The target is the YcgL domain-containing protein KDI52_06565 from a Xanthomonadales bacterium, or possibly one domain of it: MICQVYRSDTKEGLYLYLSDNEQIEDLQPELLKLIGKYTHVMELDLNSRSQLAQADIEKVKQSLSENGYYLQFPPDPVKNVLKYT

The starting binder is a 124-residue nanobody: QVKLEESGGGLVQAGGSLRLSCAASERLRILSWIAWFRQAPGAEREFVAVIFNAEVWDYYADSVKGRFTISRDNAKVTVYLQMNNLKREDTAVYFCAVIELRFTGDSETGDTYWGQGTQVTVSS

The two are predicted to dock like this:
């Protein structure tokens, strides 16, 4: 399973895993707004790895199969997602 | 406004399990996160778990990792917290929260909606 990894330049620590047959421009508009500016980081073969440094590889595989993408939020959600609580 | 109702709390023996439910009054927006928090008497409210509404990304506090699982139904109006291998230190009022993000141009705003809480008591 080949995927393309992008880093958000706007949201520190936010990463997008995209199925190799999907285009980033086809993401839902609100998701594109969340990601903001982005940089391609690498290509991954998820079948050649047992672990990822910042993501649960099984959840990444599941989401790529079901949705064509996976958003990995920063490891400490309190400073990012939960700051509005 | 989204209204949240927690249920499923109660008295359970240590080592037991409970499943909490958080029912939303309406379908959540794509940029929403659903979280569980808890508050023991005399303590500050603490984070337990969160799930991203549009995906399968979730995250857990270290104290519950491997024991608790957050999930949601197919209609995405109910979020569950499955609590296994419960311990005395898990005794608290559990709150469901929904965090919604919106963009107006480049400006990001967030709103949080809270439920009323459900009591979980773990006896020895």
């Amino acid at each position: 399973m080949i995927c393309q990894v992008y880093r958000s330049d706007t949201k520190e620590g936010l990463y997008l895993y995209l199925s190799d047959n999907e285009q980033i421009e086809d993401l839902q508009p609100e998701l594109l707004k969340l990601i903001g500016k982005y940089t391609h980081v690498m290509e991954l073969d998820l079948n050649s790895r047992s672990q990822l440094a910042q993501a649960d590889i099984e959840k990444v595989k599941q989401s790529l199969s079901e949705n064509g993408y996976y958003l990995q939020f920063p490891p400490d959600p309190v400073k990012n997602v939960l700051k509005y609580t | 406004q989204v209204k949240l109702e927690e249920s499923g709390g109660g008295l359970v023996q240590a080592g037991g399990s409970l499943r909490l439910s958080c029912a939303a009054s309406e379908r959540l927006r794509i940029l929403s996160w659903i979280a569980w928090f808890r508050q023991a008497p005399g303590a500050e409210r603490e984070f337990v778990a969160v799930i991203f509404n549009a995906e399968v990304w979730d995250y857990y506090a270290d104290s519950v990792k491997g024991r608790f699982t957050i999930s949601r139904d197919n209609a995405k109006v109910t979020v569950y917290l499955q609590m296994n291998n419960l311990k005395r230190e898990d005794t608290a009022v559990y709150f469901c929260a929904v965090i919604e993000l919106r963009f107006t141009g480049d400006s990001e705003t967030g709103d949080t909606y809270w439920g009323q809480g459900t009591q979980v008591t773990v006896s020895s």

The site includes a helical patch of the target around Glu30, Leu31, Lys33 and Leu34, a strand carrying Tyr70 and Leu71, the nearby Phe73, and a mostly helical stretch from Pro77 to Thr85. The nanobody meets it with its three binding loops, CDR1 to CDR3, and part of its framework. Numbering runs sequentially along each chain and follows no antibody scheme.

All structures and outcomes here are computed rather than measured. Each candidate makes edits to the parent, the best binder so far, and is compared with it.

## Position 105

Is Gly105→Ala a good or a bad idea for binding? A bad one: predicted binding drops sharply.

In the parent, this CDR3 glycine makes a backbone hydrogen bond to target Lys33. With alanine, the binder cannot be placed reliably on the target. The loop may need glycine's flexibility or small size. The parent stays.

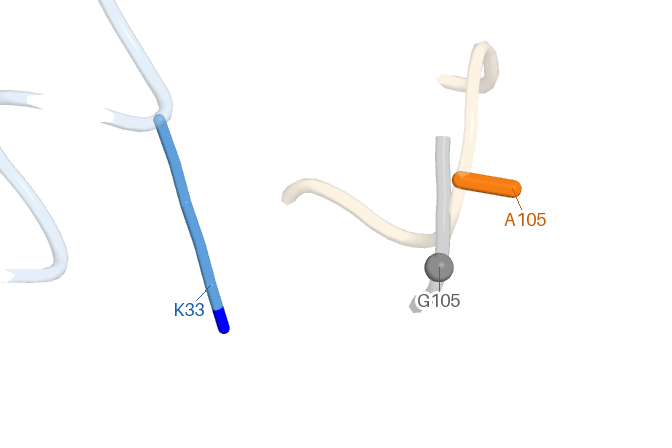
Gly105→Ala beside target Lys33, with the old side chain gray, the new one orange and target residues blue. Here and below, any dashes link polar atoms that lie close in one sampled model; the text follows the consensus of the predictions, so the two can differ.

## Positions 30, 55 and 111

True or false: making Ile30→Leu, Glu55→Met and Asp111→Tyr together changes binding very little. False; predicted binding improves.

In CDR1, Leu30 keeps isoleucine's contacts with target Gln28 and Leu31 but loses Glu30. In CDR2, Met55 retains target Tyr70 and adds Leu71, a plausible fit for an uncharged, greasy side chain. CDR3 position 111 has no lasting contact either way. Elsewhere, binder Phe47 and Tyr59 gain target Val78, while some CDR2 contacts disappear. No single edit can take the credit, and all three enter the new parent.

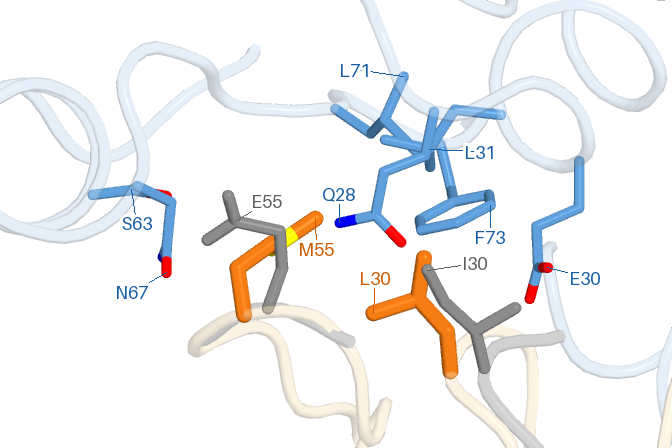
Glu55→Met and Ile30→Leu with target residues including Gln28, Glu30, Leu31 and Leu71.

## Position 31

Is binding weaker or stronger with Leu31→Ser? Weaker, by prediction.

The binder's CDR1 leucine rests against target Glu30 and Leu34, whereas serine only grazes Glu30. The hydrogen bond from binder Gly105 to target Lys33 also goes. A small polar group probably covers this helix poorly, and leucine stays.

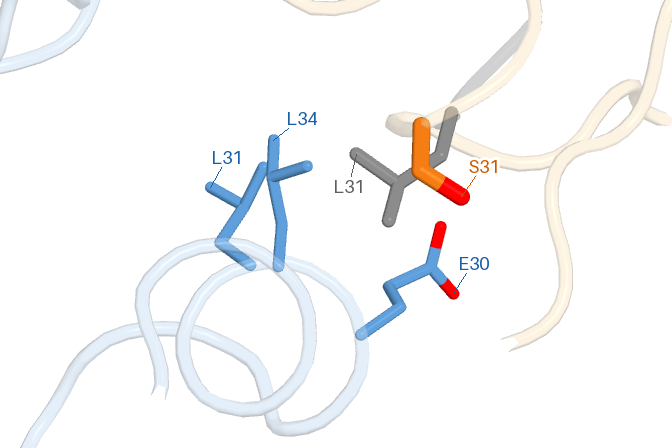
Binder Leu31→Ser facing target Glu30, Leu31 and Leu34.

## Position 110

If Gly110→Ala goes into the binder, is the complex more or less stable? It is modelled as about equally stable.

In CDR3, alanine turns a glancing touch on target Tyr84 into packing, and binder Val56 picks up target Ser63. The added contacts bring no evident benefit, so the edit is left behind.

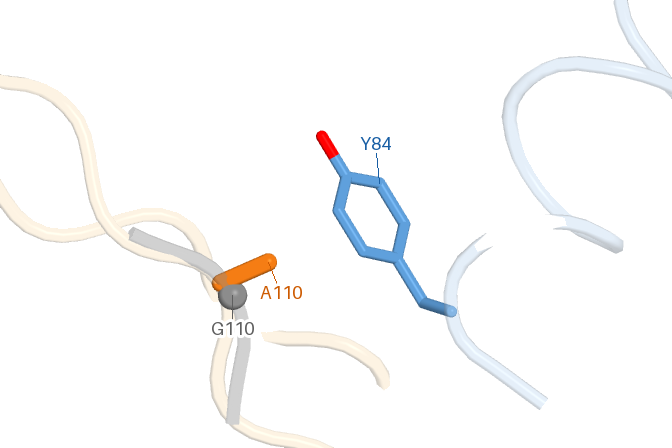
Gly110→Ala next to target Tyr84.

## Position 56

What is the binding outcome of Val56→Leu? No meaningful shift is predicted.

This CDR2 valine brushes target Gln62 and Tyr70, while the longer leucine lies against Lys59. Binder Tyr59 also gains packing and a hydrogen bond at target Pro75. Either hydrophobic side chain seems acceptable, and the parent keeps valine.

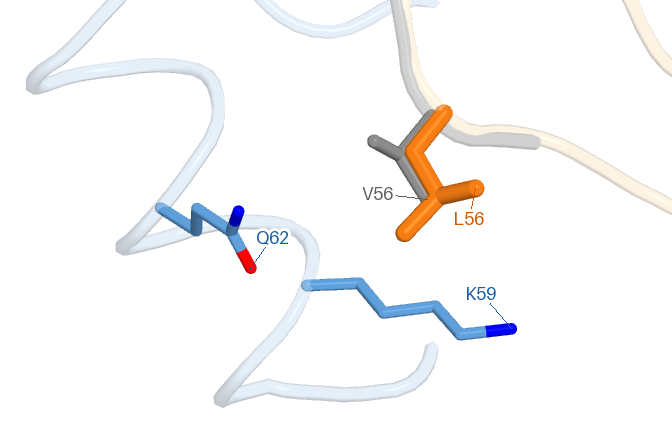
Val56→Leu with target Lys59 and Gln62.

## Position 52

Would the Phe52→Trp candidate outcompete the parent for the target? No, it is expected to lose.

Both rings reach target Phe73 from CDR2, and tryptophan adds Leu34. Binder Val56 gains target Lys59, but binder Leu30 loses target Leu31. The bulkier ring may nudge CDR1 out of place. Phenylalanine remains.

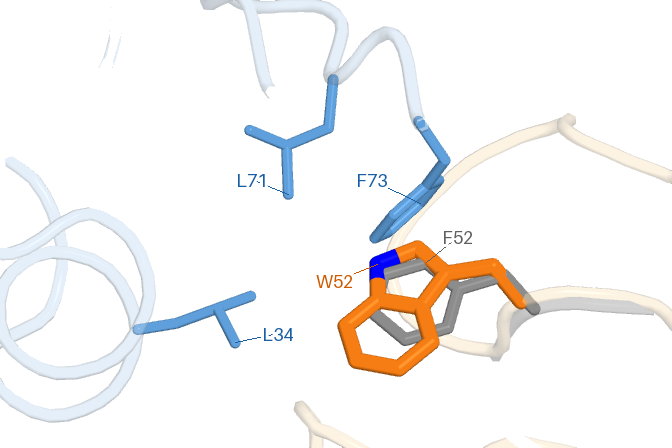
Phe52→Trp among target Leu34, Leu71 and Phe73.

## Position 101

How about Leu101→Phe: good idea or bad? Bad; computed affinity falls.

This CDR3 leucine sits against target Tyr84, and phenylalanine touches Leu34 and Val81 as well. The contacts alone do not explain the loss, though a rigid ring may fit less comfortably. The parent is unchanged.

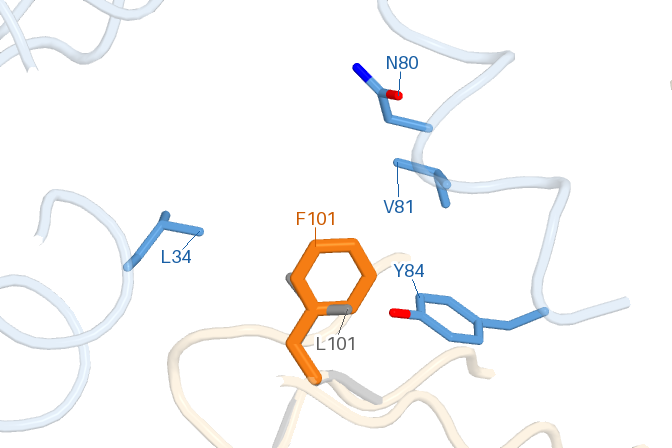
Leu101→Phe with target Leu34, Asn80, Val81 and Tyr84.

## Positions 30, 31 and 110

True or false: combining Leu30→Ser, Leu31→Arg and Gly110→Ser hardly alters binding. False; predicted binding deteriorates severely.

The parent's two leucines cover target Gln28, Glu30, Leu31 and Leu34, and its Gly110 skims target Tyr84. The candidate has no dependable bound arrangement. Making the CDR1 patch polar is a plausible cause, but the edits cannot be separated. None is kept.

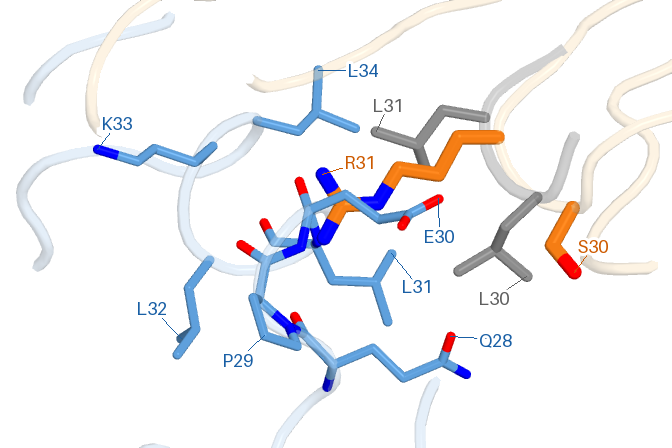
Leu31→Arg and Leu30→Ser laid onto the parent's pose, beside target Gln28 through Leu34.

## Position 33

Does Trp33→Phe make a weaker or a stronger binder? A stronger one, according to the prediction.

Both CDR1 rings contact target Phe73 and Val81, so the gain comes with no new partner. Perhaps the smaller ring, which lacks tryptophan's polar NH, settles more easily on this hydrophobic surface. Phe33 is carried forward.

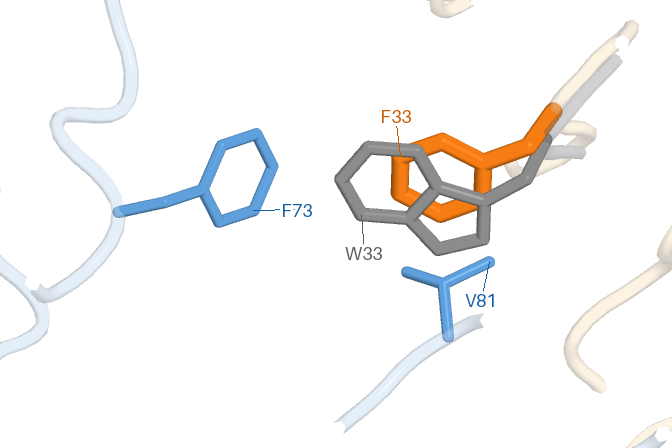
Trp33→Phe against target Phe73 and Val81.

## Position 107

Would Ser107→Thr leave the complex more or less stable? Its computed stability is about the same.

Neither side chain at this CDR3 position holds a contact with the target, which probably explains why an extra methyl group matters little. Serine stays.

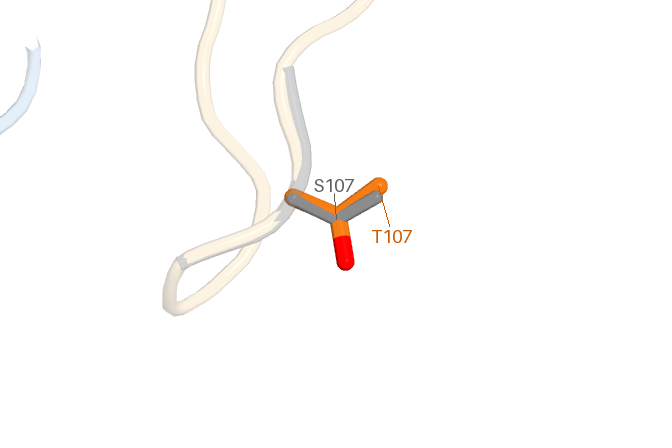
Ser107→Thr, with no target residue close enough to be drawn.

## Position 103

What does Phe103→Val do to binding? It brings a predicted improvement.

Valine keeps the ring's contacts with target Lys33 and Leu34, while its surroundings change. Binder Asp106 gains target Thr10, and framework Phe37 gains target Thr85. Binder Ile99 and Glu108 lose packing on target Val81 and Tyr84 respectively, and binder Gly105 loses its hydrogen bond to target Lys33, so that bond appears dispensable. A compact side chain may let CDR3 seat better overall. This candidate becomes the parent.

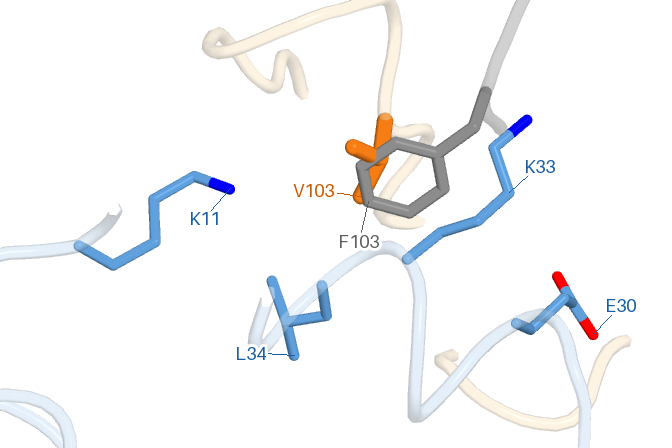
Phe103→Val with target Lys11, Glu30, Lys33 and Leu34.

## Positions 30, 59 and 110

Would a candidate with Leu30→Ser, Tyr59→Thr and Gly110→Val outcompete the parent? No, it is predicted to lose by a wide margin.

In the parent, Leu30 meets target Gln28, Tyr59 lies on target Pro77 and Val78, and Gly110 grazes target Tyr84. No trustworthy placement emerges for the candidate. Lost packing at 30 or 59, or added bulk at 110, could be responsible. All three edits are dropped.

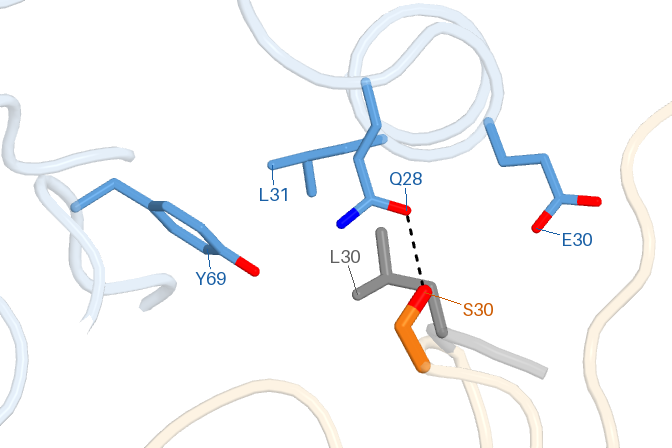
Leu30→Ser with target Gln28, Glu30, Leu31 and Tyr69.

## Alanine at 110 in the current parent

Is Gly110→Ala a good or a bad idea on this parent? A bad one: modelled affinity falls steeply.

Alanine again packs against target Tyr84 where glycine only brushes it, but now binder Asp106 loses target Thr10. The same edit is neutral before Phe33 and Val103 arrive, so one or both may leave CDR3 less room to adjust. An edit's effect can depend on its background. Glycine stays.

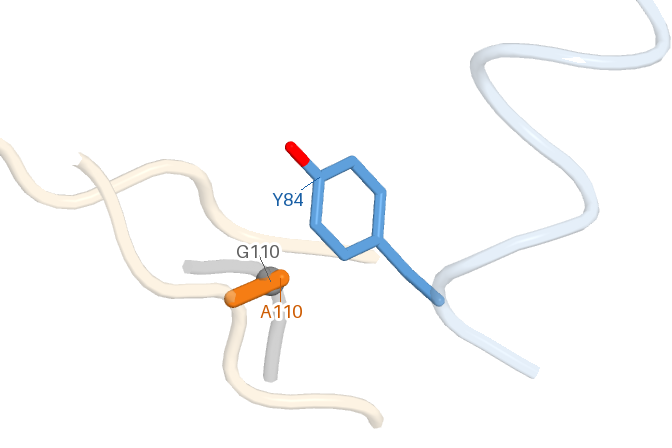
Gly110→Ala beside target Tyr84.

## Proline at 110

True or false: Gly110→Pro leaves binding much as it is. False; predicted binding is far weaker.

Proline also makes fuller contact with target Tyr84, while binder Tyr59 loses target Pro77. Its ring adds bulk and restricts the backbone, either of which may disturb this parent's CDR3. The edit is discarded.

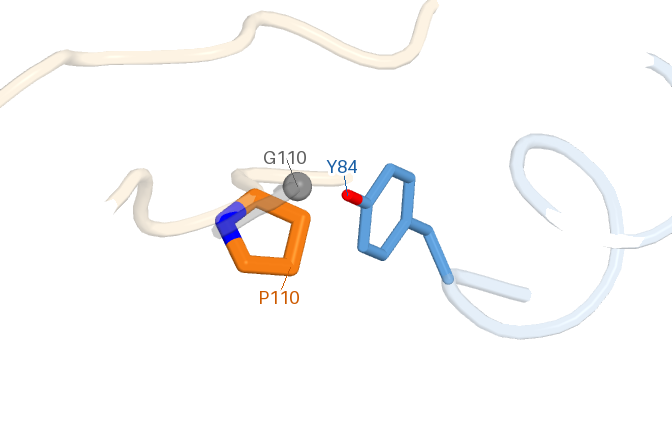
Gly110→Pro beside target Tyr84.

## Asparagine at 31

Is the binder weaker or stronger with Leu31→Asn? Much weaker, as modelled.

Asparagine keeps leucine's contacts with target Glu30 and Leu34 and adds hydrogen bonds to Glu30. Elsewhere, binder Met55 and Glu108 gain packing, but binder Val56 and Asp106 lose target Ser63 and Thr10 respectively. As with serine, a polar group seems a poor substitute for hydrophobic cover, even when it forms hydrogen bonds. Leucine remains.

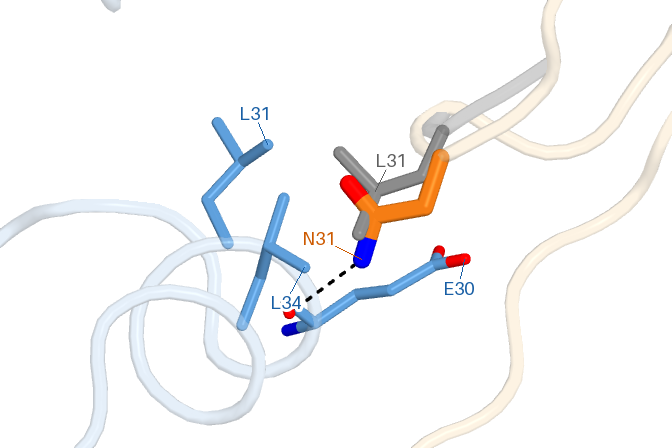
Binder Leu31→Asn facing target Glu30, Leu31 and Leu34.

## Position 99

With Ile99→Phe, is the complex more or less stable? Far less stable, by prediction.

This CDR3 isoleucine touches target Tyr84 and Thr85, and phenylalanine trades Tyr84 for Val81. Binder Phe37, Phe47 and Val56 lose target Thr85, Leu82 and Lys59 respectively, suggesting that the ring props the surfaces apart. Isoleucine is retained.

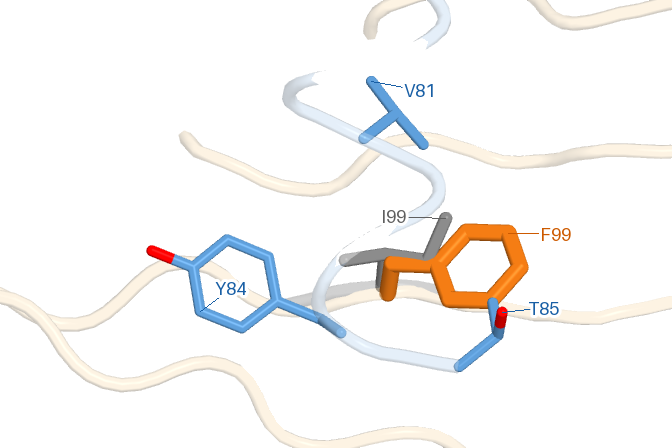
Ile99→Phe with target Val81, Tyr84 and Thr85.

## What the predictions favor

The best design carries Ile30→Leu, Trp33→Phe, Glu55→Met, Phe103→Val and Asp111→Tyr. It has a confidently modelled interface and is predicted to bind far better than the start.

Its sequence is: QVKLEESGGGLVQAGGSLRLSCAASERLRLLSFIAWFRQAPGAEREFVAVIFNAMVWDYYADSVKGRFTISRDNAKVTVYLQMNNLKREDTAVYFCAVIELRVTGDSETGYTYWGQGTQVTVSS

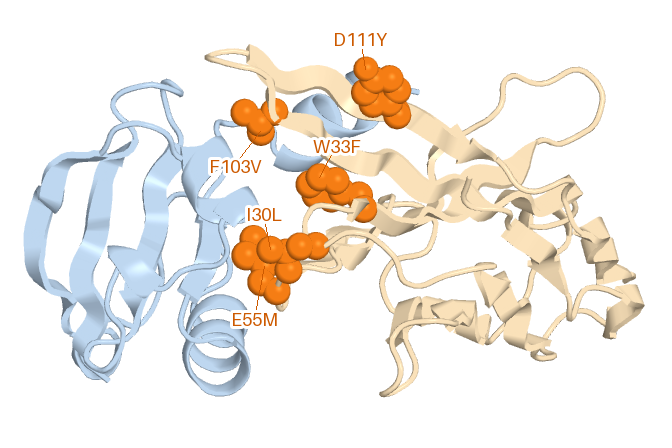
The final complex, with the target pale blue, the binder pale orange and the side chains that differ from the start as orange spheres.

The predictions favor a largely hydrophobic face with carefully sized side chains. Binder Leu31, Leu101 and Val103 supply aliphatic cover around target Leu34, while binder Phe33, Phe52 and Trp57 gather aromatic rings around target Phe73. Binder Met55 lies along target Tyr70 and Leu71. Binder Tyr59, Ile99 and the framework aromatics hold the target's Pro77 to Thr85 stretch. Salt bridges join binder Arg29 and Asp58 to target Glu30 and Lys59, though no edit tests them.

The predictions also favor glycine at binder position 105 and, in the final background, at 110. They disfavor polar residues at 31 and larger side chains at 33, 52, 99, 101 and 103, even where the larger residue touches more of the target.